User: A phenylalanine on one of this target's helices touches both chains of an antibody Fv. The target is a DUF2703 domain-containing protein from Thermovirga, possibly just one domain of it.

Target: MNKIIIRHYSATAPRCQPVDQTIDTLQKVVSEMNPKLENIGFNLELELIRDDKCKVEDINKVTLSCQEMDFEETPLEEIIGVPVDMELCPCQEGSGECRALVVEGKAFQSLPPGLILDGILRVAFSALEQLGGGCGHSCDGCHGCGG

Starting Fv: VH: QVQLQQSDAELVKPGASVKISCKASGYRLILLGLHWAKQKPEQGLEWIGYINVYSGSIKYNEKFKGKATLTADKSSSTAYMQLNSLTSEDSAVYFCKRQGFHHWGQGTTLTVSS VL: DIQMTQSPASLSVSVGETVTITCRASENVGFFLAWYQQKQGKSPQLLVYAADFLADGVPSRFSGSGSGTQYSLKINSLQSEDFGSYYCQHNSAMSLTFGGGTRLEIK

Predicted structure:
């Protein structure tokens, strides 16, 4: 069973609405998708990383990793291939900027479930590719892998 | 943002070969599995094959084995599809598409004309 | 390999009607199913991913549903810009399967 670890980063102080919404979405995606991904050999694990010294640019950051496949912890935006901006958001006093992932010109401070799922599936499919692309018996293109 | 830029339209004669490219560019791109698909005029999409630009893993639709050859250059993040022994049946728009839900190339029109 | 059977192949409908397009898989494809809209001469555009998640910027009159082997795309109150072709698509690790497509034409 390959374990995909999803990490969410934030401070321990009261959070902004986009941070809370992202956590809620992550919990729902993991709960709904974990049974389905287990059917193809994956288990999702959500880790909430709380650090009072979390840098502003890392608050609400989501990363994926898969140790069994040597997939190092990687930001979701790099897996999908989208930019990150810092934008004003409804936070408690003092801090006014939150991460936003920009998809086709539209900024998301609260991560929608589809972006999270897209990242998870890209990692899972990459891992399955390594297993199947190694010319195993179930590899459809095995006769073409090495001649 | 990730973009898939395909090579320009091609006009070729029957019996020739053509090589179509698909270059991926974007912010911190680390996973690059690419599919190729064929679409004849006013017809549906037909999957040709898959290549991972970085790992080199390849899978073909059986219908296209011998017709299509997939290669990649990881240093330029570019995939290539060579089509051999062209006939009028190969006239189509060819798309590359990134593994996952997002990112299609703009398409490359191939016209095989005598 | 997974077979995707999409129906109907074409529809001739009027603006304001509600349409449903279906896609049947030969085996359980889970949530690895997407719907695309394609205008003539253009690349396909994502409408719905993971079976029922509406893509960003897509009007709420579109919706996806289904699980297992049966999936649907519904368009409520059809608009003139919705005419074109629609495809369901299954992703696997190293392959794609497309439905045969549905051409949506103005009556």

What holds them together?

Model: Every structure and binding effect here is computed, not measured. Numbering is sequential along each chain; binder residues are marked VH or VL, and the rest are the target's. That phenylalanine, F125, meets VH Q99 and VL F32, N91 and A93. Nearby, CDR-H2 hydrogen-bonds to E129, and CDR-H3 lies against D118, L121 and R122. Each step is compared with the incumbent, the best design so far.

User: Any binding penalty from VL F53V?

Model: Yes, a large predicted penalty. VL F53, in CDR-L2, has no steady target contact, and valine only grazes G114. Elsewhere, VH Q1 loses E104 and VH V2 loses its backbone hydrogen bond with G81. The local contacts don't explain so large a drop.

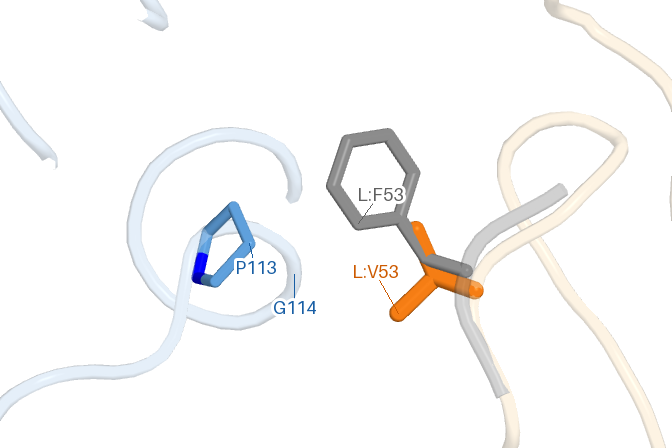
VL F53V near P113 and G114, with the old side chain gray, the new one orange and target residues blue. Throughout, dashed lines are the polar contacts of just the one model drawn; the discussion ignores those that don't recur across predictions.

User: Is VH I30F a gain or a loss?

Model: Seemingly neither; a predicted wash. This CDR-H1 isoleucine rests on F71 and T74, while phenylalanine keeps only F71. Either hydrophobic side chain appears to serve, and the incumbent stays.

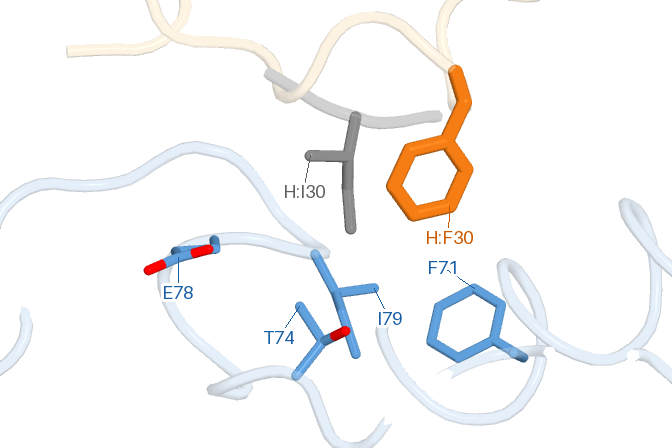
VH I30F with F71, T74, E78 and I79.

User: Would VL A50Y make binding worse or better?

Model: Far worse, in the prediction. The CDR-L2 alanine just brushes L117, and with tyrosine the complex has no reliable placement. There is probably too little room for a ring.

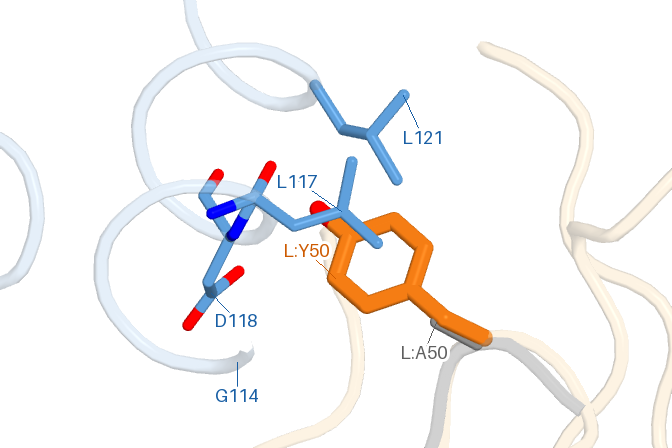
VL A50Y laid onto the earlier design's pose, with G114, L117, D118 and L121.

User: Any penalty from VH L31A with VL Y49R?

Model: Yes, a large computed one. VH L31, in CDR-H1, packs against F71 and R122, and framework residue VL Y49 sits on G114, hydrogen-bonding to its backbone. The variant yields no trustworthy pose. Trimming the leucine or swapping the ring for a charge could each be responsible.

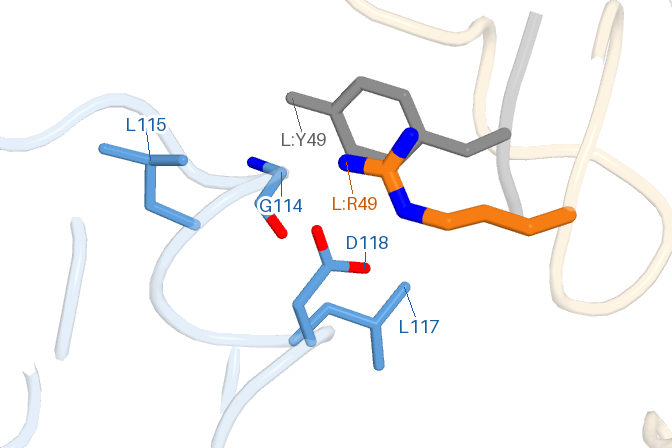
VL Y49R with G114, L115, L117 and D118.

User: Gain or loss for VH N52Y?

Model: Seemingly a large loss, as modelled. This CDR-H2 asparagine hydrogen-bonds to E129 alongside VH Y50, S55 and S57. Tyrosine leaves the docking uncertain, perhaps because its bulk disrupts the donors gathered around that carboxylate.

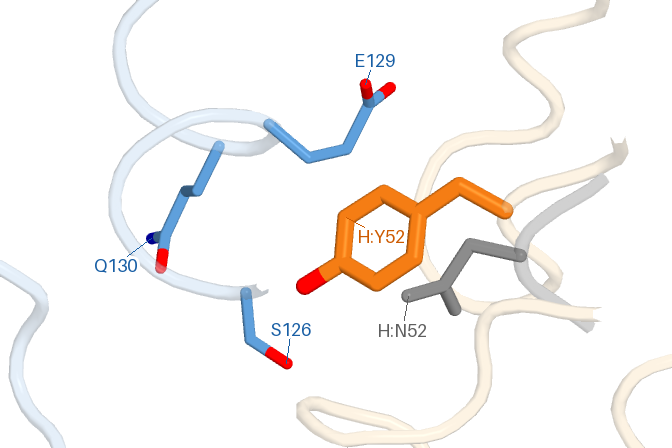
VH N52Y with S126, E129 and Q130.

User: Hypothetically, would VH S57N with VL M94R bind worse or better?

Model: Neither, by prediction. Asparagine keeps the serine's hydrogen bond to E129, and in CDR-L3 arginine leans on E129 as methionine does, without forming a salt bridge. VH F101 gains F125, but VH R28 loses its salt bridge with E78. The incumbent stands.

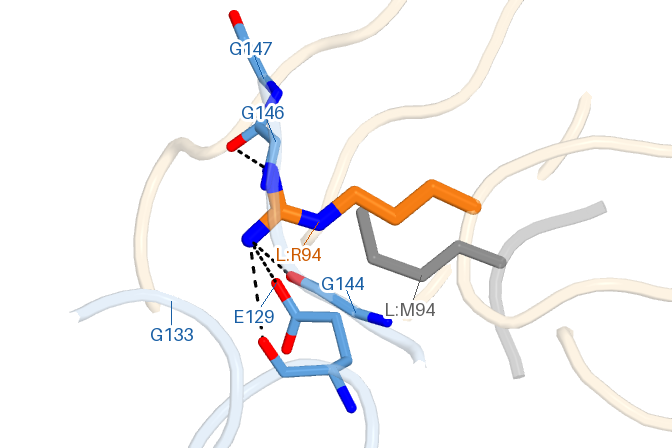
VL M94R with E129, G133, G144, G146 and G147.

User: Does VH L31M carry a penalty?

Model: None is predicted, and no bonus either. Methionine keeps the leucine's contacts with F71 and R122 and reaches V123, while VH H102 loses its hydrogen bond to D118. A flexible hydrophobic chain of similar size seems an even trade, so leucine stays.

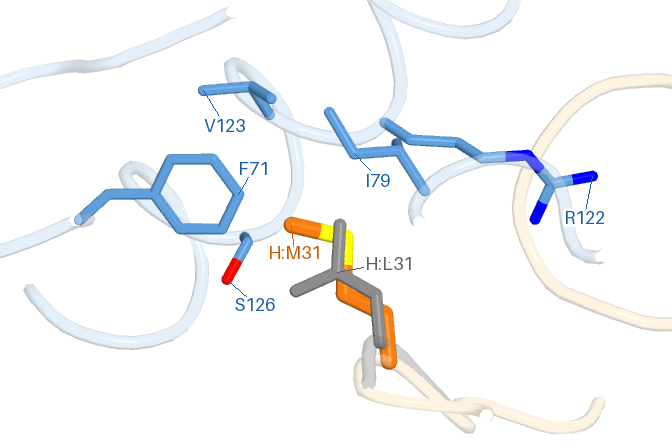
VH L31M with F71, I79, R122, V123 and S126.

User: Is VH G100A with VL M94R a gain or a loss?

Model: Seemingly a gain, and this predicted improvement makes it the incumbent. In CDR-H3, glycine only skims D118 and R122, whereas alanine packs against R122, and the backbone of VH H102 gains a hydrogen bond to that arginine. VL R94 again rests on E129. The added methyl may fill a gap and steady the loop, but neither mutation appears alone, so they share the credit.

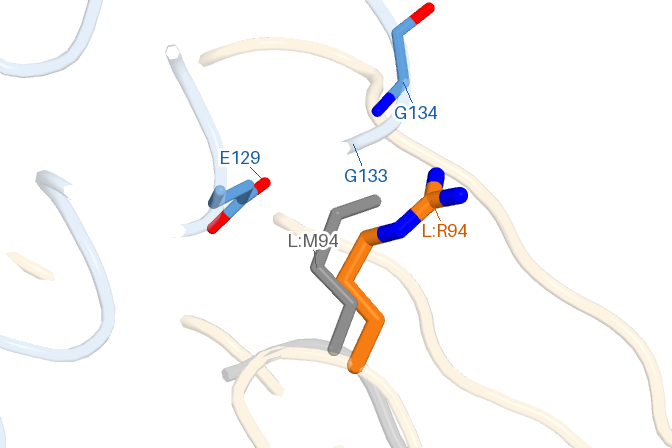
VL M94R with E129, G133 and G134.

User: Would VH L31Y with VL A50G be worse or better?

Model: Far worse, as computed. In the incumbent, VH L31 nestles against F71, R122 and V123, and VL A50 lightly touches K36 and L117. The variant has no dependable pose. Tyrosine may crowd the leucine's niche, or glycine may loosen CDR-L2; this step cannot separate them.

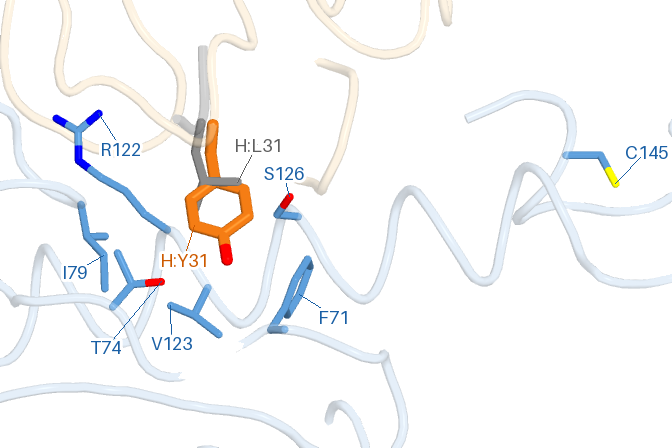
VH L31Y with F71, T74, I79, R122, V123, S126 and C145.

User: Any binding penalty from VL N91E?

Model: None; it's a predicted bonus, and the mutation carries forward. Asparagine and glutamate both pack on F125 from CDR-L3, and the new charge finds no salt bridge on the target. However, VH A100 now meets L121 and F125, and VH R28 packs on E78, so the benefit may come from how the neighboring loops settle.

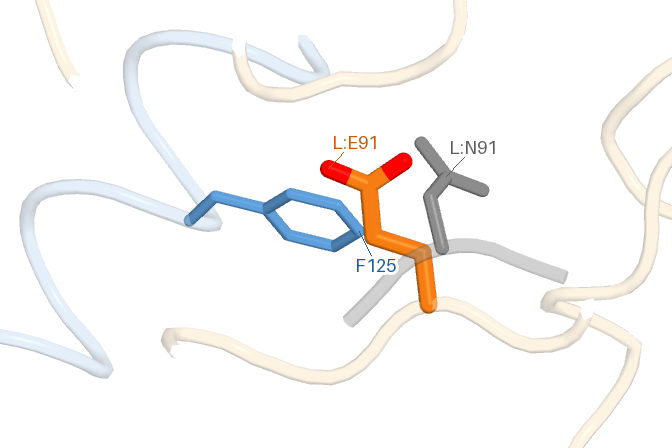
VL N91E beside F125.

User: And VL E91M, gain or loss?

Model: Seemingly a loss, and a large one in the prediction. Methionine still touches F125, but the pose shifts: VH R28 loses E78, salt bridge included, and VH A100 leaves L121. Since asparagine and glutamate both fare better, I infer that a polar group here helps position the loops, even beside an aromatic ring.

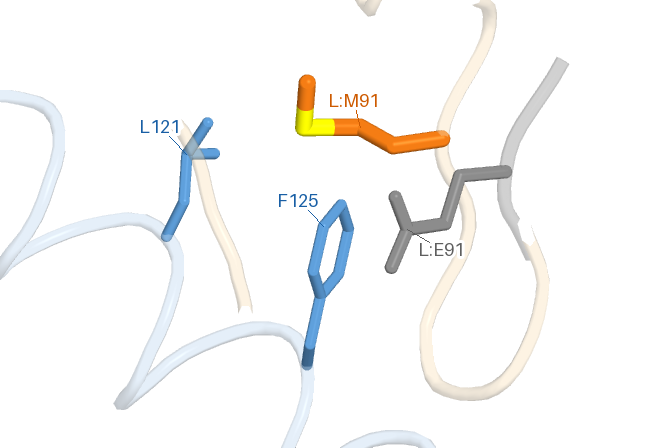
VL E91M with L121 and F125.

User: Would VH Y27M make binding worse or better?

Model: Far worse is the expectation. This CDR-H1 tyrosine lies on V82 and P83, and its backbone hydrogen-bonds with G81. Methionine has only glancing contact with E78 and G81. The binder moves, again parting VH R28 from E78 and VH A100 from L121. A flat ring against that proline-containing loop probably anchors this edge.

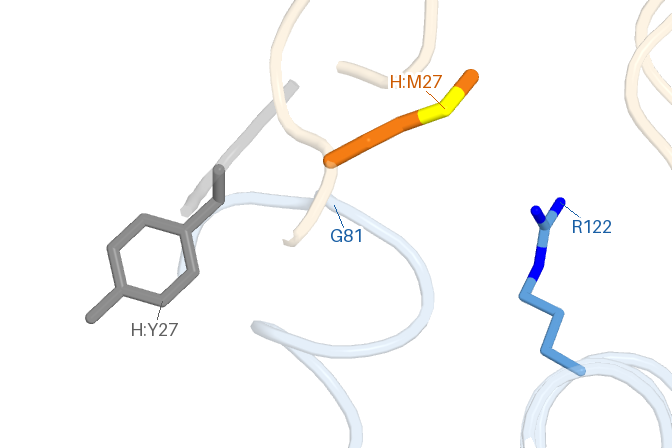
VH Y27M with G81 and R122, the old binder laid onto the new pose.

User: Any penalty from VH R98Q?

Model: Yes, a clear predicted penalty. The CDR-H3 arginine hydrogen-bonds to the backbone of I79 and I80 and packs on R122 despite their like charges. Glutamine loses those bonds and hardly reaches R122, while VH A100 and F101 slip off F125. Arginine's length and hydrogen bonding apparently outweigh the repulsion.

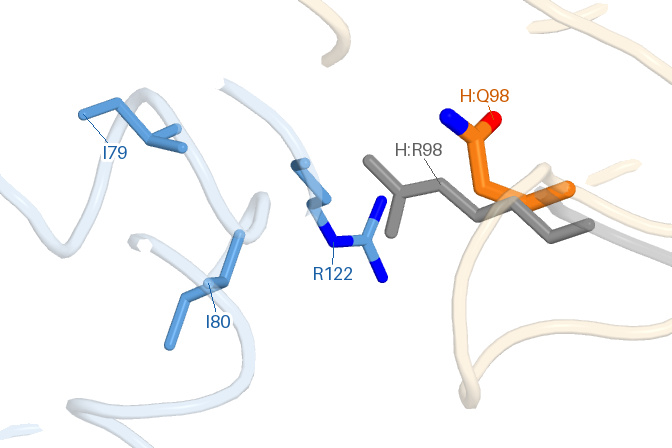
VH R98Q with I79, I80 and R122.

User: Is VH H102F a gain or a loss?

Model: Seemingly a gain; the prediction makes it the new incumbent. The CDR-H3 histidine packs on D118, and phenylalanine keeps that contact while extending to L117. VH H103 gains a hydrogen bond to D118, and VL D56 engages P112 and the backbone of G114. The less polar ring plausibly suits the leucine, while its neighbor satisfies the carboxylate.

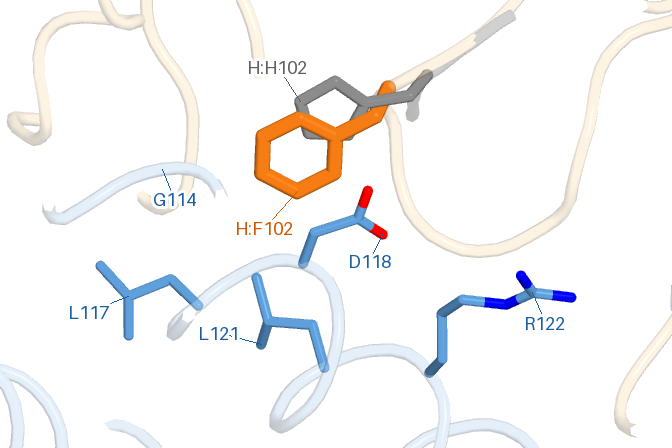
VH H102F with G114, L117, D118, L121 and R122.

User: Which design comes out best overall?

Model: That one, carrying VH G100A and H102F with VL N91E and M94R. It is predicted to bind far better than the start, with a confidently modelled interface.

Final Fv: VH: QVQLQQSDAELVKPGASVKISCKASGYRLILLGLHWAKQKPEQGLEWIGYINVYSGSIKYNEKFKGKATLTADKSSSTAYMQLNSLTSEDSAVYFCKRQAFFHWGQGTTLTVSS VL: DIQMTQSPASLSVSVGETVTITCRASENVGFFLAWYQQKQGKSPQLLVYAADFLADGVPSRFSGSGSGTQYSLKINSLQSEDFGSYYCQHESARSLTFGGGTRLEIK

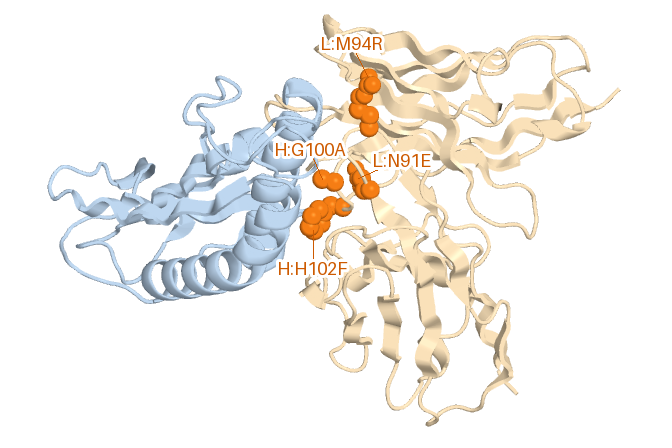
The whole final complex, with the target pale blue, the binder pale orange and side chains that differ from the start as orange spheres.

User: What does this target want from a binder?

Model: The predictions favor close hydrophobic packing along the helix bearing L117, L121 and F125, supplied by a small VH A100 and aromatic VH F101, VH F102, VL F32 and VL Y49. They favor keeping the donors VH Y50, N52 and S57 around E129, and a polar residue, best glutamate among those tried, at VL 91.

They also favor arginine at VH 98, which in the final model forms a salt bridge with D118. At the edges, VH Y27 covers V82 and P83, VH R28 pairs with E78, and VH 31 suits leucine or methionine. VL F53 is worth keeping too, and ends up against E32, M33, K36 and L117.

They disfavor tyrosine at VL 50 or VH 52, methionine at VL 91 or VH 27, valine at VL 53 and glutamine at VH 98. Alanine or tyrosine at VH 31, arginine at VL 49 and glycine at VL 50 are suspect, though each loses only as part of a pair.